Mutating a minibinder against the sulfur carrier protein CysO

The surface that the binder covered on bacterial CysO was a stretch of β-sheet and its neighboring loops, where an exposed aromatic ring lay among several arginines. No experiments entered this work, so the structures were computed and every effect on binding is a prediction.

The target sequence was: MSGSDRAVARVHVVLPAYLQRLVGLPATTCTVTVPRGNATVGEVLEVLEGRYPTLRGVLRLPGAGRVKPHLRVFAGTRDVTLDGLQEALPEEVTSGRAELRIVASLSGG

The 93-residue binder started as: MRRIRGNEVDISPPEVRRYPGAVTLSVFVRIRNRRGNVVEVIIVAEKDRRTNRFHLFGMDPEDLLDPEIREALREIVEEAKREFREMFRRLGV

Backbone model:
């Protein structure tokens, strides 16, 4: 193992189905690499939006530091939406043992 | 483990989370069709303490291409909505 390999976290992101279609993903999971010293929901979303520009303005409120009101964010089975975009992701997510899931509000409800 | 529309379905016990402004209930759902394809979703309900509003989050069944999984998820979502409303009532929220 080397220091450079431990400098990053590989985060497995699961997008809602309509966003998977928007970015053209055939798989349910998209892996994002972020600096381990800045492994936050916000950093993951920033990298994801850089990779898939069609997601810009779709996931986060401009300037608000939080996801859009119709979205919730889960680290494994833990709802982390209200923790804020700057809070560090739990180790089970940064290690790849658990996924970061973005969940959308259901229509008709 | 349940079987719905020919799919194997596993639904976790509900998890309650209490926040200063809301209470949430969530379940993890795993659906396996007869061909072995798996769909995993989280269904979560939120009761906002300030507005007293009930909101549901999860995968829209209409986004699924497999009709048997879609029909199963429709049933699961409607059941979860009813169960979560009752649970909020019992919790006094």
């Amino acid at each position: 193992m080397s220091g450079s390999d431990r400098a990053v976290a590989r985060v497995h992101v699961v997008l809602p189905a309509y966003l998977q279609r928007l970015v053209g993903l055939p798989a349910t999971t998209c892996t994002v690499t972020v600096p381990r010293g800045n492994a936050t929901v916000g950093e993951v979303l920033e990298v994801l939006e850089g990779r898939y520009p069609t997601l810009r303005g779709v996931l986060r409120l401009p300037g608000a530091g939080r996801v859009k009101p119709h979205l919730r964010v889960f680290a494994g089975t833990r709802d982390v939406t209200l923790d804020g975009l700057q809070e560090a992701l739990p180790e089970e997510v940064t290690s790849g043992r658990a996924e970061l899931r973005i969940v959308a509000s259901l229509s008709g409800g | 483990m349940r079987r719905i529309r020919g799919n194997e379905v596993d639904i976790s016990p509900p998890e309650v989370r209490r926040y200063p402004g809301a209470v949430t209930l969530s379940v993890f759902v795993r659906i396996r069709n007869r061909r072995g394809n798996v769909v995993e979703v989280i269904i979560v309900a939120e009761k906002d303490r300030r507005t007293n509003r009930f909101h549901l989050f999860g995968m829209d069944p209409e986004d699924l291409l497999d009709p048997e999984i879609r029909e199963a998820l429709r049933e699961i979502v409607e059941e979860a909505k009813r169960e979560f409303r009752e649970m909020f009532r019992r919790l006094g929220v």

In the starting model, binder L56 and G58 made backbone hydrogen bonds to target L106 and A104. Binder S26, I42 and V44 gathered around target F74, while binder F57 lay against target H70, R72, A104 and S105. Binder E40, E46 and D63 formed salt bridges with target R101, R72 and R21, respectively. Each variant was made from, and compared with, the best design so far, which we call the baseline.

1. E46R was predicted to impair binding severely. On the binder's fifth strand, E46 had formed a salt bridge with target R72, and with arginine there the complex could not be modelled confidently. The reversal probably turned attraction into repulsion.

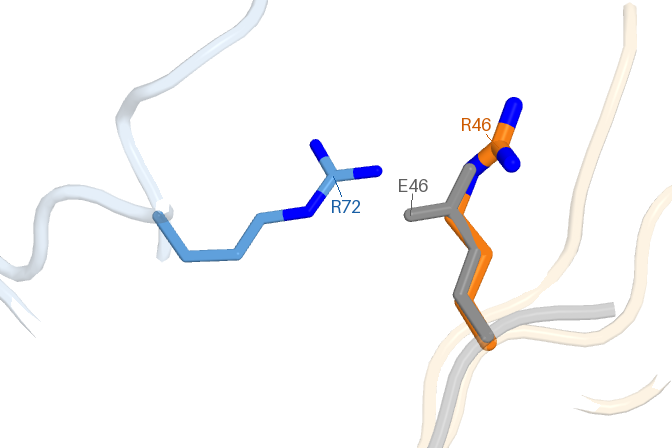
E46R is shown near target R72, with the old side chain in gray, the new one in orange and target residues in blue. Dashes in these pictures mark polar contacts in a single prediction; the text counts only contacts that most of the models share.

2. E15Q/F28Y was expected to leave binding about the same. On the binder's third strand, position 15 went from brushing target T77 to hydrogen bonding with it, while position 28, on the fourth, only grazed target R101 with either ring. A new hydrogen bond at the margin may be worth little, since water offers a similar one.

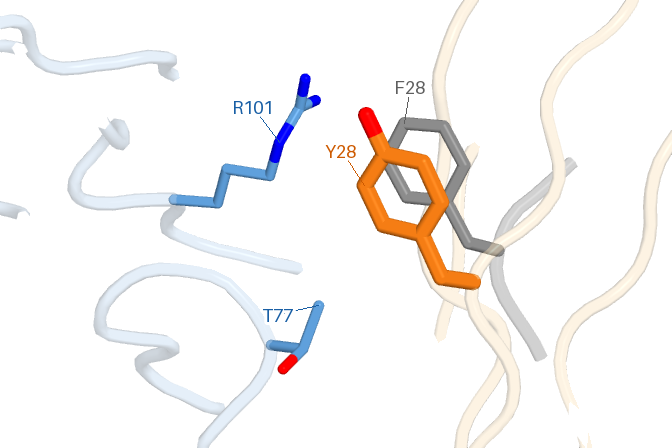
F28Y is shown with target T77 and R101.

3. R17W/I42W was expected to hurt badly, and gave no reliable complex. Binder R17 had sat near the like charge of target R78, and I42, on the fifth strand, against target F74 and R101. Tryptophan may have been too bulky at 42, outweighing any relief from repulsion, but the two effects were not separated.

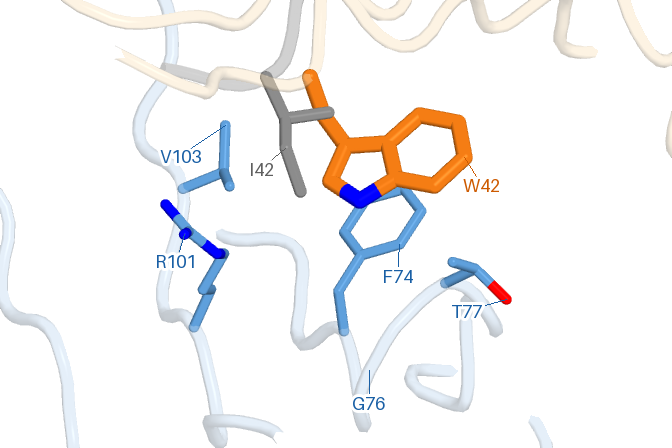
I42W is shown with target F74, R101 and V103.

4. For E40Q/D63K, the prediction was a large impairment of binding, with no convincing placement of the binder. Binder E40 had paired with target R101, and D63, in a loop, with target R21. Neutralizing one acid and reversing the other plausibly suited this arginine-rich surface poorly.

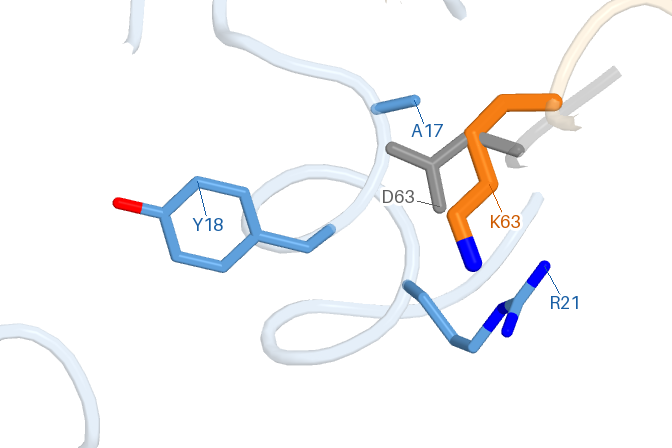
D63K is shown with target A17, Y18 and R21.

5. S26N was predicted to improve binding, and became the baseline. Like serine, the asparagine on the fourth strand rested against target F74, and binder F28 now joined it on that ring. The somewhat larger side chain may have encouraged a snugger fit around F74.

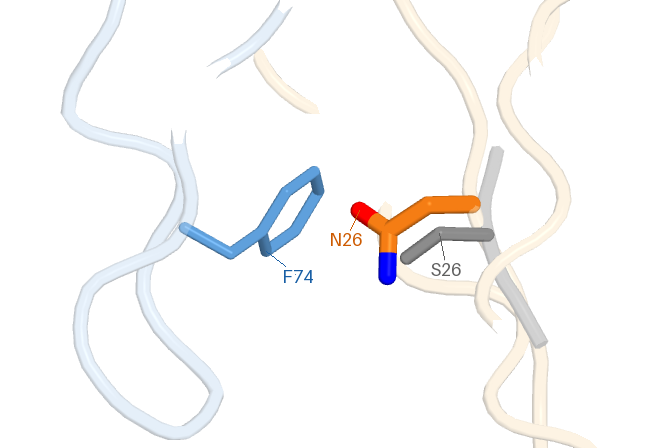
S26N is shown beside target F74.

6. E46W/D63M was expected to hurt greatly. The two acids had held target R72 and R21, with D63 also touching target A17, and without them no dependable binding arrangement emerged. Hydrophobic side chains cannot replace salt bridges, which probably explained the loss.

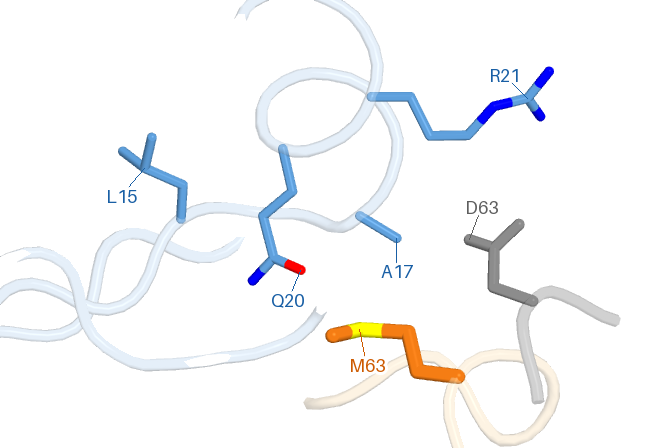
D63M is shown with target A17, Q20 and R21.

7. With E15Q/F57L, binding was predicted to be much impaired. Binder Q15 only brushed target T77. On the sixth strand, leucine kept the contact with target S105 but gave up H70, R72 and A104, and binder D63 lost target A17. Since E15Q had been tolerated in variant 2, the missing aromatic ring was the likelier cause.

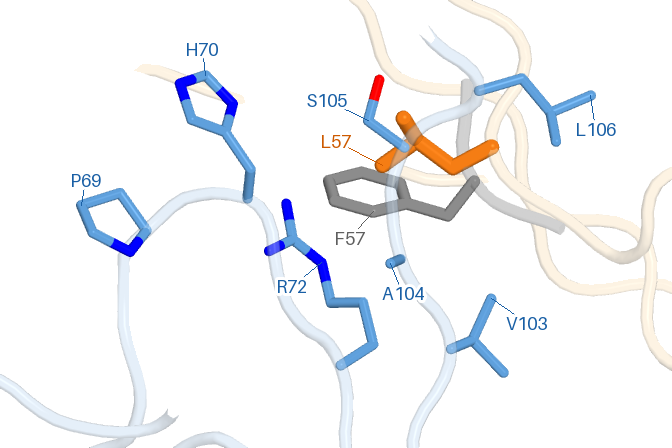
F57L is shown with target H70, R72, A104 and S105.

8. I42N/E46T was predicted to impair binding sharply, leaving the binder's position uncertain. In the baseline, I42 touched target F74, R101 and V103, and E46 paired with target R72. A polar amide in a hydrophobic contact or the loss of the charge pair could each have been responsible.

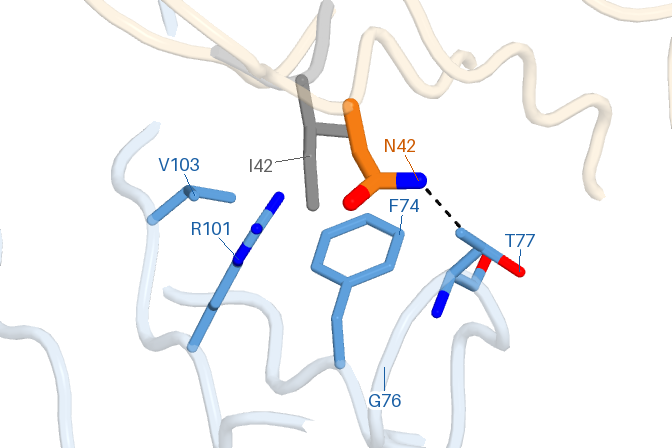
I42N is shown with target F74, R101 and V103.

9. F28L/F57Y was expected to hurt substantially. Binder Y57 kept the phenylalanine's contacts and added a hydrogen bond to the backbone of target P69. However, L28 retained only target T77 and lost F74, while binder I42 lost target V103. Thinner packing around F74 seemed to outweigh the new bond.

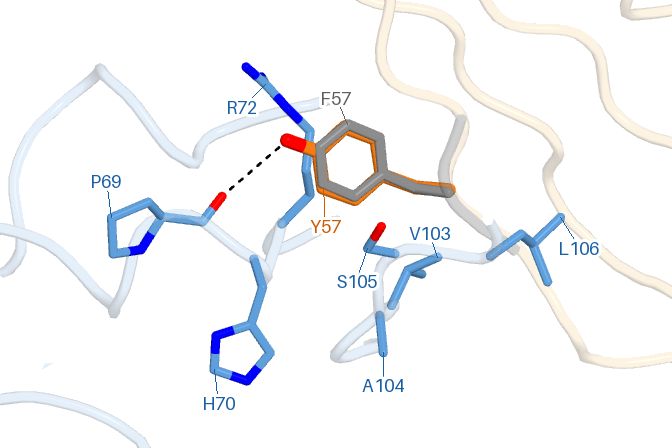
F57Y is shown with target P69, H70, R72, A104 and S105.

10. A large impairment of binding was predicted for V41L/D60F, which yielded no trustworthy complex. Binder V41, on the fifth strand, had no lasting contact with the target, and D60, in a loop, only skimmed target L106. Those contacts did not explain the result.

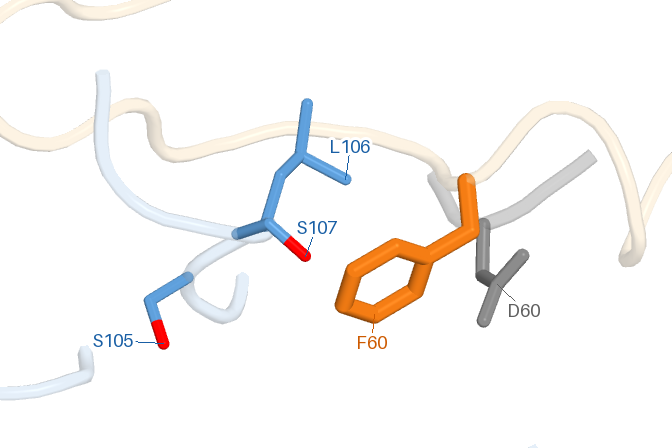
D60F is shown with target S105, L106 and S107.

11. I42W/F57E was expected to hurt severely, and the binder could not be placed reliably. Both original side chains had packed broadly, I42 around target F74 and F57 beside target R72. Tryptophan may have crowded the first site, and glutamate, despite the nearby arginine, offered no flat ring for the second.

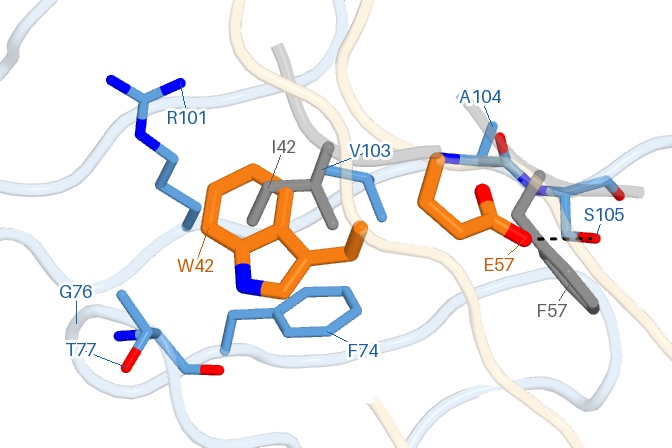
I42W and F57E are shown with target F74, R101, V103, A104 and S105.

12. I42W/E46Y was predicted to impair binding heavily, with no well-defined complex. It replaced the isoleucine against target F74, R101 and V103 and removed the acid facing target R72. Losing that salt bridge alone might have sufficed, so the tryptophan's share remained unknown.

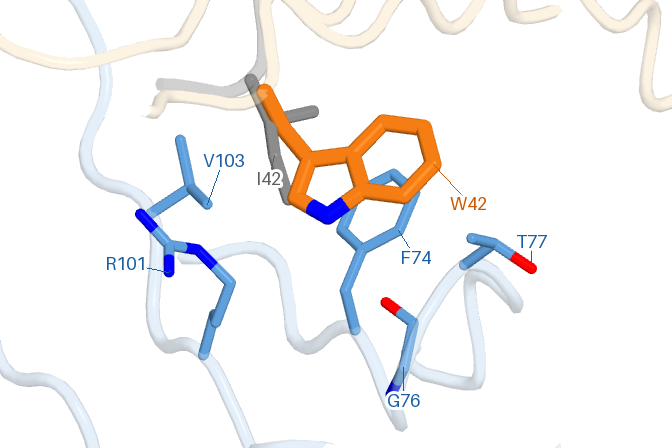
I42W is shown with target F74, R101 and V103, with the variant laid onto the earlier design's pose.

13. E15D/I42F was expected to hurt a great deal, and its modelled placement was unreliable. Binder E15 had made only a glancing contact with target T77, so suspicion fell mainly on position 42. A rigid phenyl ring probably fitted among target F74, R101 and V103 less well than isoleucine.

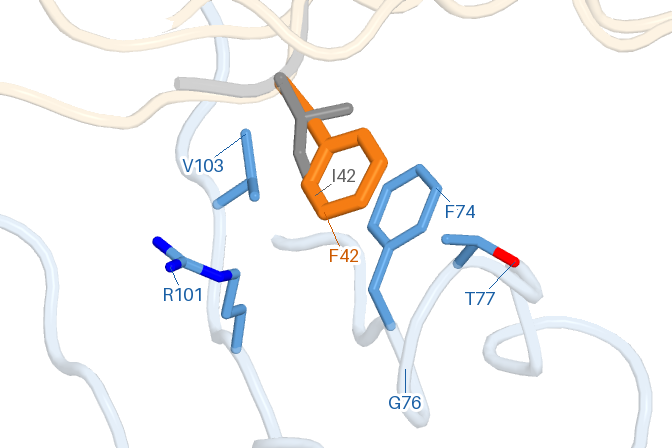
I42F is shown with target F74, R101 and V103.

14. E40D/F57Y was expected to help, and both mutations entered the baseline. Binder E40 by then only grazed target R101, as did the aspartate. Y57 preserved the ring's packing and hydrogen bonded to the backbone of target P69, while binder V44 gained target R72. The tyrosine hydroxyl was a plausible contributor, though it was never tested alone. Its appearance here also pointed to F28L as the likely liability in variant 9.

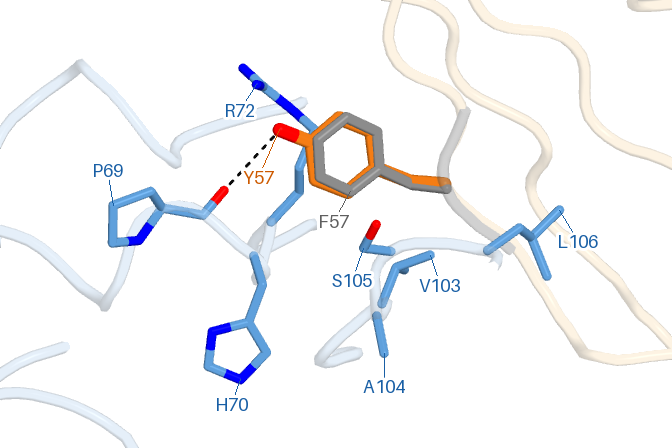
F57Y is shown with target P69, H70, R72, A104 and S105.

15. I42V/H55M was predicted to impair binding. Valine still touched target F74 and V103 but no longer reached R101. On the sixth strand, M55 gained a contact with target S105 that histidine had lacked. That addition apparently did not make up for the shorter side chain at 42, although neither mutation was isolated.

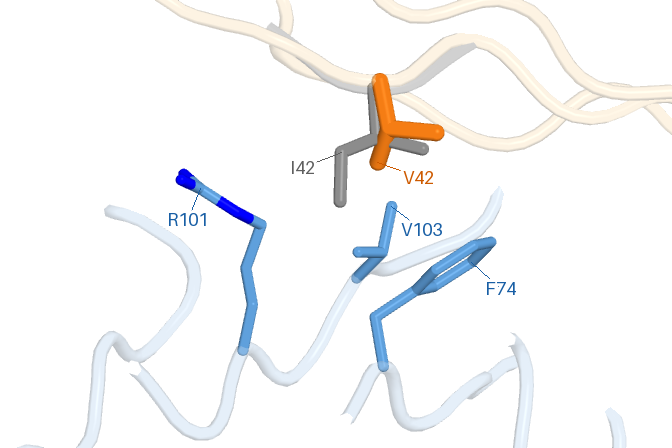
I42V is shown with target F74, R101 and V103.

16. F28E/I42K was expected to hurt markedly, and no credible complex was obtained. Both binder residues had lain against target F74, with F28 also touching T77 and I42 touching R101 and V103. Charges there would be costly to shield from water, and the lysine may also have been repelled by R101.

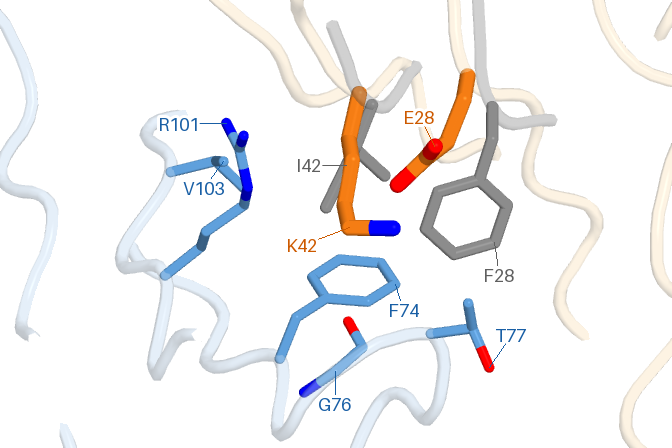
F28E and I42K are shown with target F74, T77, R101 and V103.

17. V44A/M59T was predicted to improve binding, and both mutations were kept. On the fifth strand, alanine retained target F74 but released R72, while loop position 59 only skimmed target L106 before and after. Elsewhere, binder Y19 gained a hydrogen bond to target D83, and V77, in the binder's first helix, met target L106. The smaller side chains may have let the binder settle differently, but neither could be credited alone.

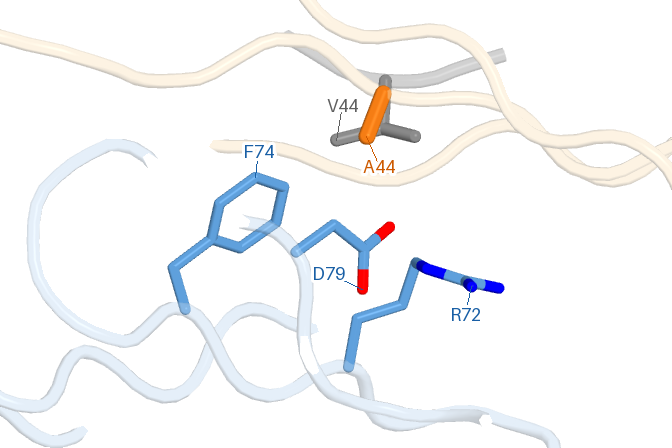
V44A is shown with target R72, F74 and D79.

The best design overall was variant 17, carrying S26N/E40D/V44A/F57Y/M59T. It had a confidently modelled interface and was predicted to bind far better than the starting design.

Its sequence was: MRRIRGNEVDISPPEVRRYPGAVTLNVFVRIRNRRGNVVDVIIAAEKDRRTNRFHLYGTDPEDLLDPEIREALREIVEEAKREFREMFRRLGV

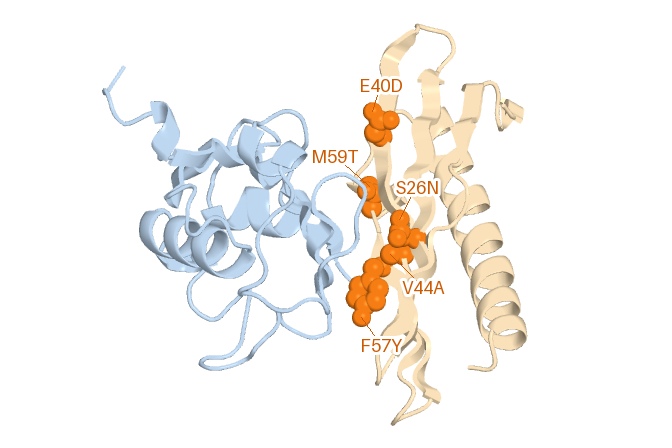
The final complex is shown with the target in pale blue, the binder in pale orange and the side chains that differ from the start as orange spheres.

What, then, did this target want? The predictions favored a binder strand paired through L56 and G58 with target L106 and A104, and a close fit around target F74. That fit came from asparagine at binder position 26, an aromatic ring at 28, isoleucine at 42 and a small side chain at 44. They also favored an aromatic residue at 57, with tyrosine reaching the backbone of target P69, and glutamate at 46 facing target R72. Aspartate at 63, by target A17, seemed worth keeping, although it was only changed in pairs and its salt bridge to target R21 was absent from the final model.

The predictions argued against a positive charge opposite the target's arginines, against losing the acid at 46, and against leucine or glutamate in place of the rings at 28 and 57. Every variant that replaced I42, whether with something larger, smaller, polar or charged, was predicted to bind worse, though each carried a second mutation. Overall, the models favored modest adjustments that preserved the packing around target F74 and the charge pair with target R72.